Nanobody substitutions against a Sphingomonadaceae N-acetyltransferase domain

The target, an N-acetyltransferase domain-containing protein from Sphingomonadaceae: MSRTRVEIVRASPAHVGRIASRMRQVDRMECAAFGHGAKDALRRGLIESCEAWTAKIDDVPVAMFGCVTVSAIEGEGRPWFLGTDAVYRRGADMLRIGPVIIDKMLDSRRELRNLVASGNGRAIRLLERWGFTVEEGEQMIGGLAFREFWMKRDV

The starting nanobody: QVQLQESGGGLVQPGGSLRLSCAASGSISNLLQMGWYRQAPGKQREQVATITSGGSTHYADSVKGRFTISRDNAKNTVYLQMNSLKPEDTAVYYCNALKLIGLFYVEESWGQGTQVTVSS

In silico complex, binder last:
């Protein structure tokens, strides 16, 4: 049983290299489908996000995540998460922390919506446990099958 | 915005061939992918073939070996060469383009469609 805690801090450029070098293969494939290397995806996420965070275990960055607000009139956010196997070994912590982060993303938005690779089974299970709807339909983007996921704010 | 213009549809006998074209214009920087969907009467629209900006292709199982997607970068045009056509290929074919506008976020554009009819 681990005695270390998962620490959530504001994301910074200093976190990019460690996460990118250890990124899960399926997360790398999602990045590549959209034309990004792992470092470029993390830097783009950091620059474009209104909010971005880094998960650390023993002071080591193990995942970066955030939300991009689309310039649509609908108040829509595009949540993203790029992580290592280390953070996925902490499933209980992810289940505990995720709702807090999602509530924060919805504080200023009406809807969260994005894409997840059909083969990213662990991410899909977490999204469903967090209350997202994950659509059955698939779309091929960049040679990879994706499913849409979404959550709307209760009025 | 990306505008898409299809051409090349028509009536053809089983076993025949057609070549569809889709010219992209407008704000065409950062196009990630172009492709073809089709929709037969009473059926859901399905993805038929895609080609990425890097040249990678994907095909639906029902058309593999018979259809070939290709690209002319100078003309910003994609083609769908459809060989060995069958009555079940009868559908409206739609050109589709995905423009990258953010991390994991694309703007989708659609053509108005071109009818392909394979009669026997």
């Amino acid at each position: 049983m681990s005695r270390t805690r998962v620490e959530i801090v504001r994301a910074s450029p200093a976190h990019v290299g460690r996460i990118a070098s250890r990124m899960r293969q399926v997360d790398r494939m999602e990045c590549a489908a959209f034309g990004h290397g792992a470092k470029d995806a993390l830097r783009r996420g950091l620059i474009e996000s209104c909010e971005a965070w880094t998960a650390k275990i023993d002071d080591v960055p193990v995942a970066m995540f955030g939300c991009v607000t689309v310039s649509a009139i609908e108040g829509e956010g595009r949540p993203w998460f790029l992580g290592t196997d280390a953070v996925y070994r902490r499933g209980a912590d992810m289940l505990r922390i995720g709702p807090v982060i999602i509530d924060k993303m919805l504080d200023s938005r009406r809807e969260l919506r994005n894409l997840v690779a059909s083969g990213n089974g662990r991410a899909i299970r977490l999204l469903e446990r967090w209350g997202f709807t994950v659509e059955e339909g698939e779309q091929m983007i960049g040679g990879l099958a994706f499913r849409e996921f979404w959550m709307k704010r209760d009025v | 915005q990306v505008q898409l213009q299809e051409s090349g549809g028509g009536l053809v006998q089983p076993g025949g061939s057609l070549r569809l074209s889709c010219a992209a214009s407008g704000s065409i920087s950062n196009l990630l992918q172009m492709g073809w969907y089709r929709q037969a009467p009473g059926k859901q629209r399905e993805q038929v073939a895609t080609i990425t900006s890097g040249g990678s292709t994907h095909y639906a199982d029902s058309v593999k070996g018979r259809f070939t997607i290709s690209r002319d970068n100078a003309k910003n045009t994609v083609y769908l060469q459809m060989n060995s056509l069958k009555p079940e290929d009868t559908a409206v074919y739609y050109c589709n383009a995905l423009k990258l506008i953010g991390l994991f976020y694309v703007e989708e554009s659609w053509g108005q469609g071109t009818q392909v009819t394979v009669s026997s």

The target's site spans helical residues such as Glu30, Phe34 and Glu48, strand residues such as Arg78, Trp80 and Gln139 to Ile141, and Gly142 in a loop. The nanobody meets it with all three binding loops (CDR1 to CDR3) and some framework. Numbering is sequential along each chain.

All structures and binding effects here are computed, and none is measured. Each variant is compared with the working design, the best one so far.

Q: What happens to binding when the nanobody carries leucine 100 to methionine?

A: Predicted binding deteriorates. Leu100, in CDR3, packs against the target's Phe34, while the methionine variant has no reliable pose. A longer, more flexible side chain may fit poorly here. Leucine stays.

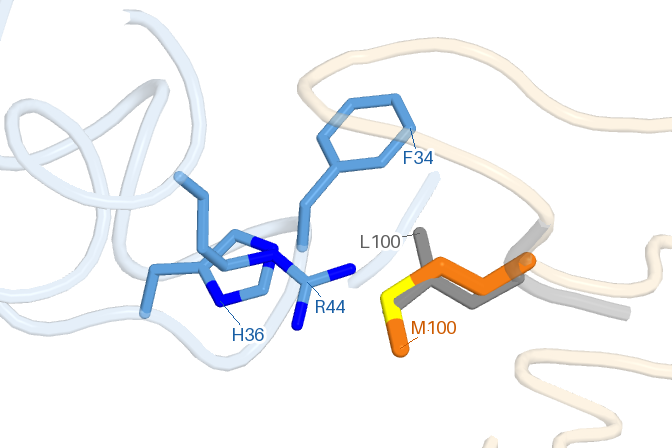
Leucine 100 to methionine, with the old side chain gray, the new one orange, and the target's Phe34, His36 and Arg44 blue. These views use one predicted model apiece and draw its polar contacts as dashes; the text counts only contacts that most of the models share.

Q: Should I expect leucine 32 to valine to boost binding?

A: No, expect a steep predicted decline. Leu32, in CDR1, also rests on the target's Phe34, and with valine the complex cannot be modelled with confidence. Valine may be too short to reach the ring.

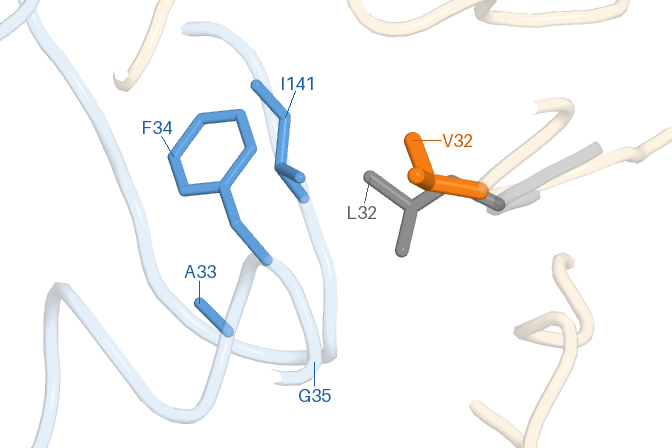
Leucine 32 to valine, near the target's Ala33, Phe34 and Ile141.

Q: Should leucine 32 to glutamate be avoided?

A: Yes, predicted binding drops sharply, and no dependable pose emerges. A carboxylate is probably a poor replacement for leucine's nonpolar contact with the target's Phe34. Leu32 remains.

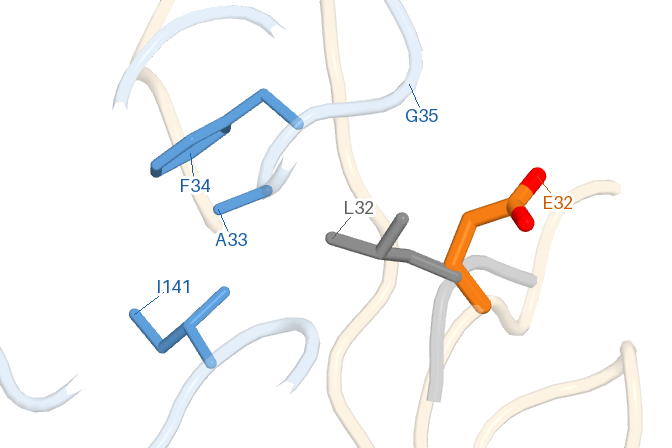
Leucine 32 to glutamate, beside the target's Ala33, Phe34 and Ile141.

Q: Should I prioritize leucine 100 to asparagine when choosing which binders to make?

A: Yes, predicted binding rises. Where leucine packed on the target's Phe34, asparagine only grazes Phe34, His36 and Arg44, and the nanobody's Phe104 gains a backbone hydrogen bond to the target's Arg78. A compact polar residue may suit this partly polar spot and let CDR3 settle. Asn100 joins the working design.

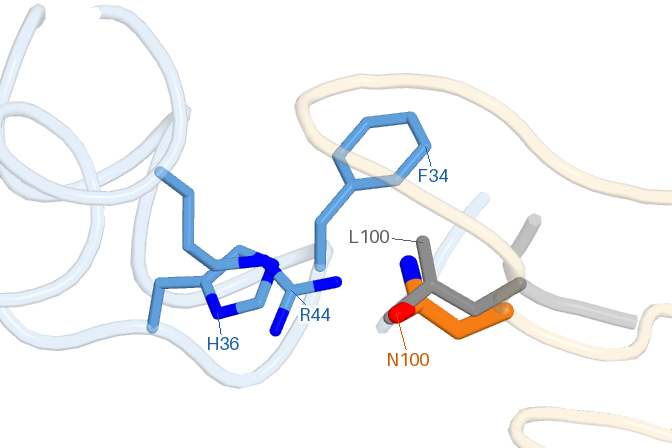
Leucine 100 to asparagine, with the target's Phe34, His36 and Arg44.

Q: What happens to binding with phenylalanine 104 to tyrosine?

A: It probably deteriorates. Phe104, in CDR3, nestles among the target's Glu30, Cys31, Phe34, Trp80 and Leu82. Tyrosine adds a hydrogen bond to Glu30 but loses Cys31, Leu82 and the backbone bond to Arg78. This largely nonpolar pocket seems to accommodate a hydroxyl poorly, and phenylalanine is kept.

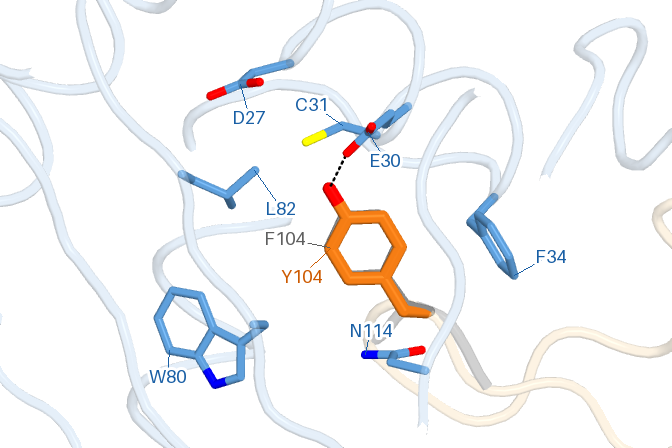
Phenylalanine 104 to tyrosine, among the target's Glu30, Cys31, Phe34, Trp80 and Leu82.

Q: Should I expect glycine 102 to glutamate to boost binding?

A: No, a large decline is predicted. Gly102, in CDR3, just brushes the target's His36, Arg44 and Glu48, and the variant cannot be placed reliably. Glutamate might crowd the loop, repel Glu48 or remove flexibility that glycine supplies.

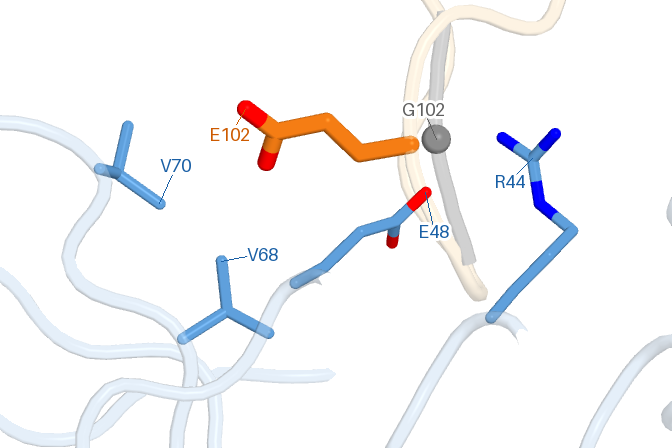
Glycine 102 to glutamate, near the target's Arg44, Glu48, Val68 and Val70.

Q: Should leucine 98 to tryptophan be avoided?

A: Yes, predicted binding plunges. Leu98, early in CDR3, lies against the target's Ile141, whereas tryptophan leaves the binding mode uncertain. Its double ring is probably too bulky for the space.

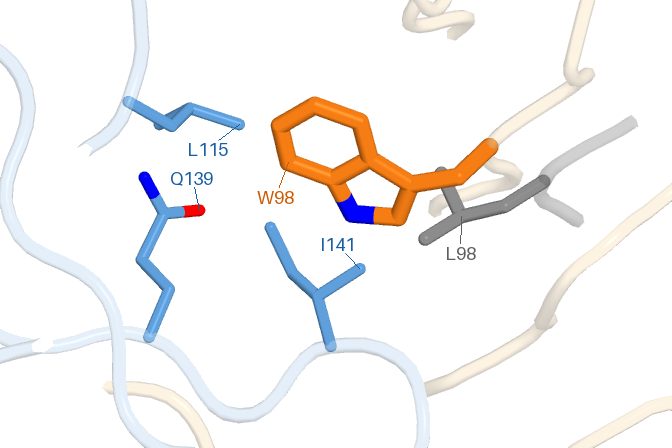
Leucine 98 to tryptophan, with the target's Leu115, Gln139 and Ile141.

Q: Should I prioritize histidine 58 to tyrosine?

A: Yes, modelled binding rises. Both side chains pack from CDR2 onto the target's Met140, so the contacts alone do not explain the gain. Tyrosine's larger ring may cover methionine better. Tyr58 is carried forward.

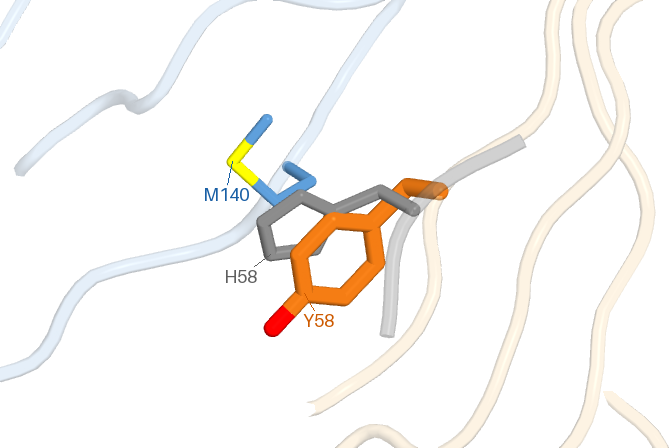
Histidine 58 to tyrosine, against the target's Met140.

Q: What happens to binding with leucine 32 to tyrosine?

A: It probably stays about level. Tyrosine keeps leucine's contact with the target's Phe34, and both packs on Ala33 and hydrogen bonds to its backbone. However, the nanobody's Phe104 loses touch with the target's Trp80, which may offset that. Unlike valine or glutamate, tyrosine seems to offer enough reach and nonpolar surface, but the working design keeps leucine.

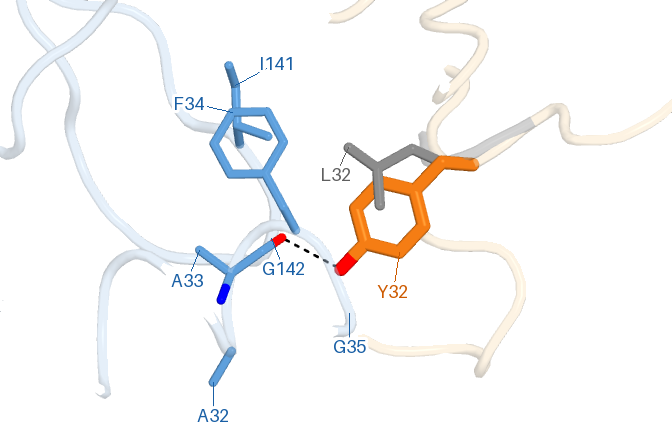
Leucine 32 to tyrosine, beside the target's Ala33, Phe34 and Ile141.

Q: Should I expect tyrosine 105 to glycine to boost binding?

A: Yes, a boost is likely in the model. Tyr105, in CDR3, packed on the target's Val70 and Arg78, while glycine makes a backbone hydrogen bond to its Asn114. The nanobody's Leu103 switches its own backbone bond from Glu48 to Asn114, and its Leu32 and Val106 gain the target's Ile141 and Leu115, respectively.

In exchange, Asn100 gives up a hydrogen bond it had formed to the target's Phe34 backbone, and Phe104 loses Trp80. Removing the side chain apparently lets the loop reseat against the Asn114 strand. Gly105 enters the working design.

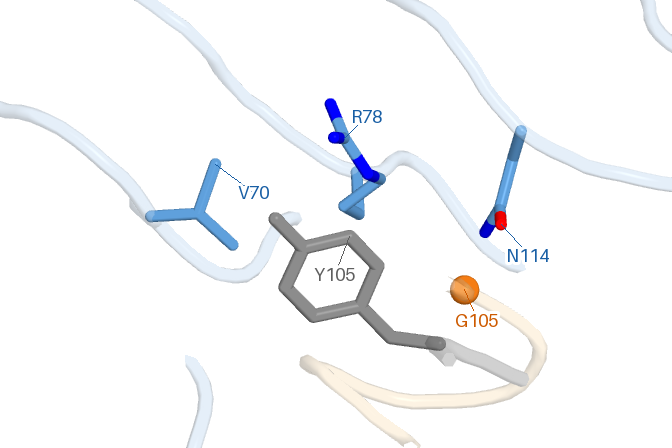
Tyrosine 105 to glycine, with the target's Val70, Arg78 and Asn114.

Q: With Gly105 in place, should phenylalanine 104 to tyrosine be avoided?

A: Yes, predicted binding drops again. This time tyrosine retains the target's Glu30, Cys31, Phe34 and Leu82 and adds Trp80, while the nanobody's Asn100 gains a hydrogen bond to the target's Arg44. These contacts do not explain the decline, though a cost for burying the hydroxyl would fit both tyrosine variants. Phe104 stays.

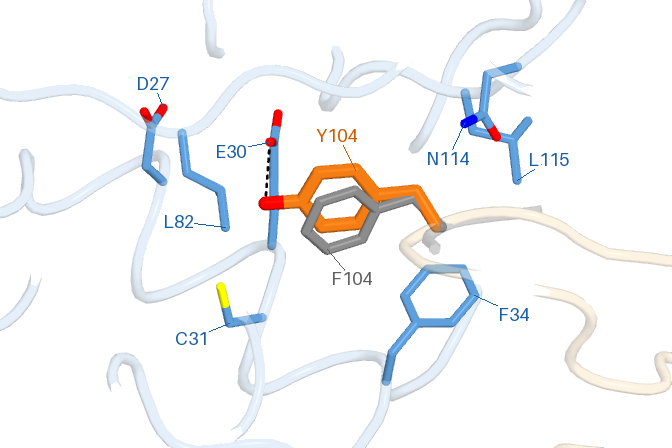
Phenylalanine 104 to tyrosine, shown with the target's Glu30, Cys31, Phe34, Leu82 and Asn114.

Q: Should I prioritize glycine 105 to glutamine?

A: No, predicted binding falls. Glutamine leans on the target's Arg78, as tyrosine did, and the backbone bonds from positions 103 and 105 to Asn114 disappear, along with the contacts to Ile141 from Leu32 and to Leu115 from Val106. The nanobody's Leu103, Phe104 and Thr52 regain the target's Glu48, Trp80 and Gly142, respectively. A side chain here seems to push the loop back toward its earlier, less favorable seat.

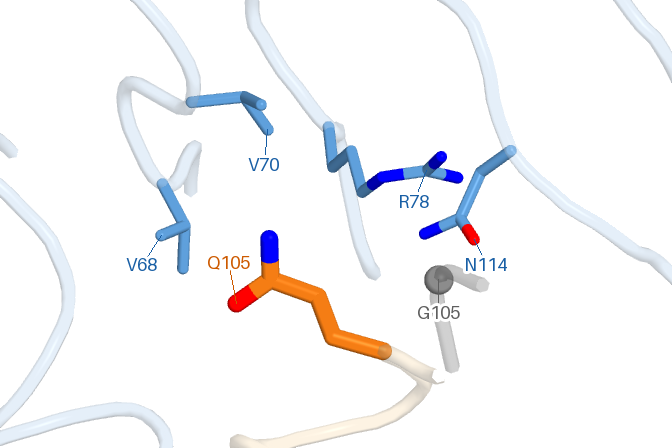
Glycine 105 to glutamine, near the target's Val70, Arg78 and Asn114.

Q: What happens to binding with glycine 105 to proline?

A: Predicted binding deteriorates badly, with no trustworthy pose. Proline stiffens the backbone and lacks an amide hydrogen, either of which could disrupt the bond glycine makes to the target's Asn114. Glycine is retained.

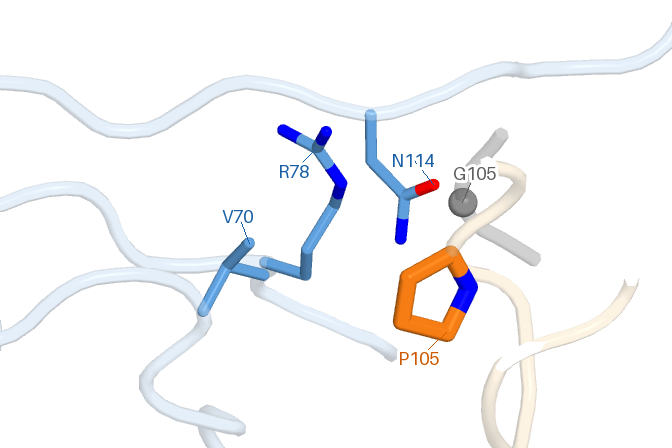
Glycine 105 to proline, alongside the target's Val70, Arg78 and Asn114.

Q: Should I expect threonine 50 to lysine to boost binding?

A: No, expect a large predicted decline. Thr50, in CDR2, makes only glancing contact with the target's Met140, yet with lysine no convincing complex is found. There may be no room for a long, charged side chain beside that methionine.

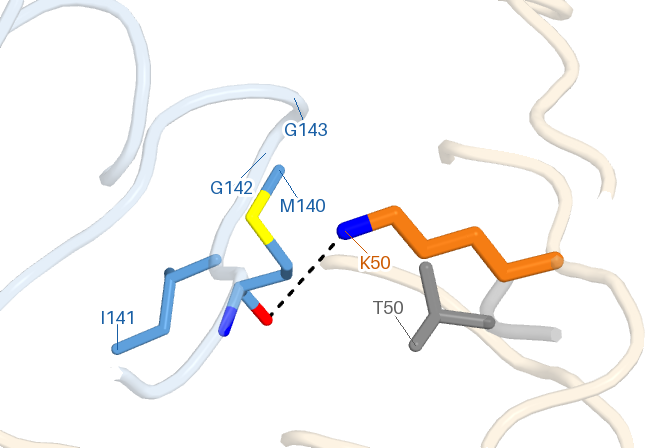
Threonine 50 to lysine, near the target's Met140, Ile141 and Gly142.

Q: Should glutamate 108 to glutamine be avoided?

A: No, it boosts predicted binding. Both residues hydrogen bond from CDR3 to the target's Gln139, so the contacts leave the gain unexplained. A neutral amide may keep that bond at a lower cost of shedding water. Gln108 is adopted.

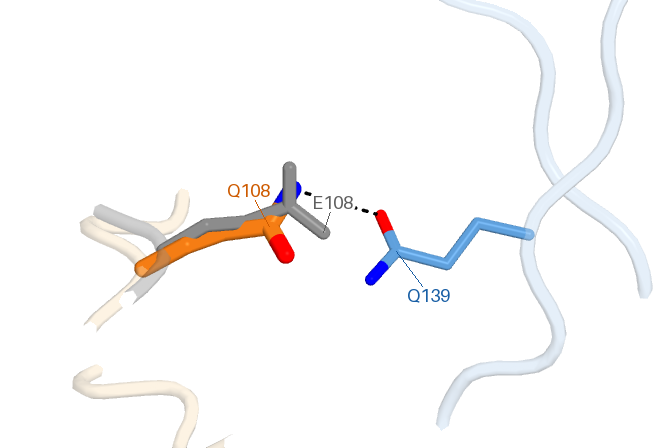
Glutamate 108 to glutamine, next to the target's Gln139.

That variant is the best overall, combining Tyr58, Asn100, Gly105 and Gln108. Its modelled interface is confident, and it is predicted to bind far better than the starting nanobody.

The final sequence: QVQLQESGGGLVQPGGSLRLSCAASGSISNLLQMGWYRQAPGKQREQVATITSGGSTYYADSVKGRFTISRDNAKNTVYLQMNSLKPEDTAVYYCNALKNIGLFGVEQSWGQGTQVTVSS

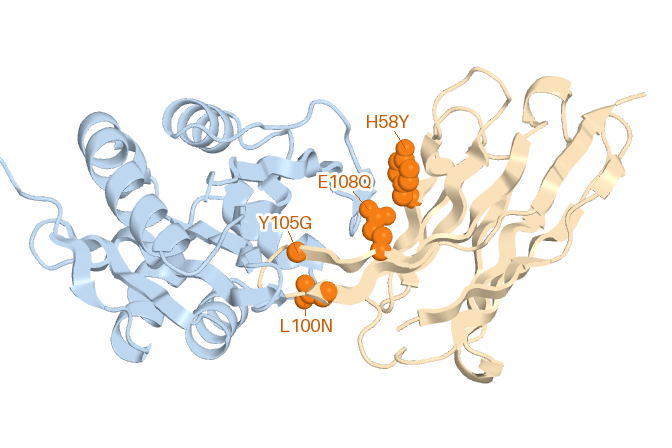
The whole final complex, with the target pale blue, the nanobody pale orange, and side chains that differ from the start as orange spheres.

Q: What does this target want from a binder?

A: The predictions favor nonpolar packing around the target's Phe34, supplied by the nanobody's Leu32, Phe104 and Val106. Position 32 also tolerates tyrosine, while 104 prefers the plain ring of phenylalanine. In CDR3 they favor compact, polar asparagine at 100 and glycine at 102 and 105, with the backbone at 103 and 105 bonding to the target's Asn114.

Along the target's Gln139 to Gly142, they favor tyrosine at 58, leucine at 98 and neutral glutamine at 108. The nanobody's Gln33, Tyr37 and Gln47 also hydrogen bond to this stretch, though none of them was varied.

The predictions argue against valine or glutamate at 32, lysine at 50, tryptophan at 98, methionine at 100, glutamate at 102, tyrosine at 104, and tyrosine, glutamine or especially proline at 105.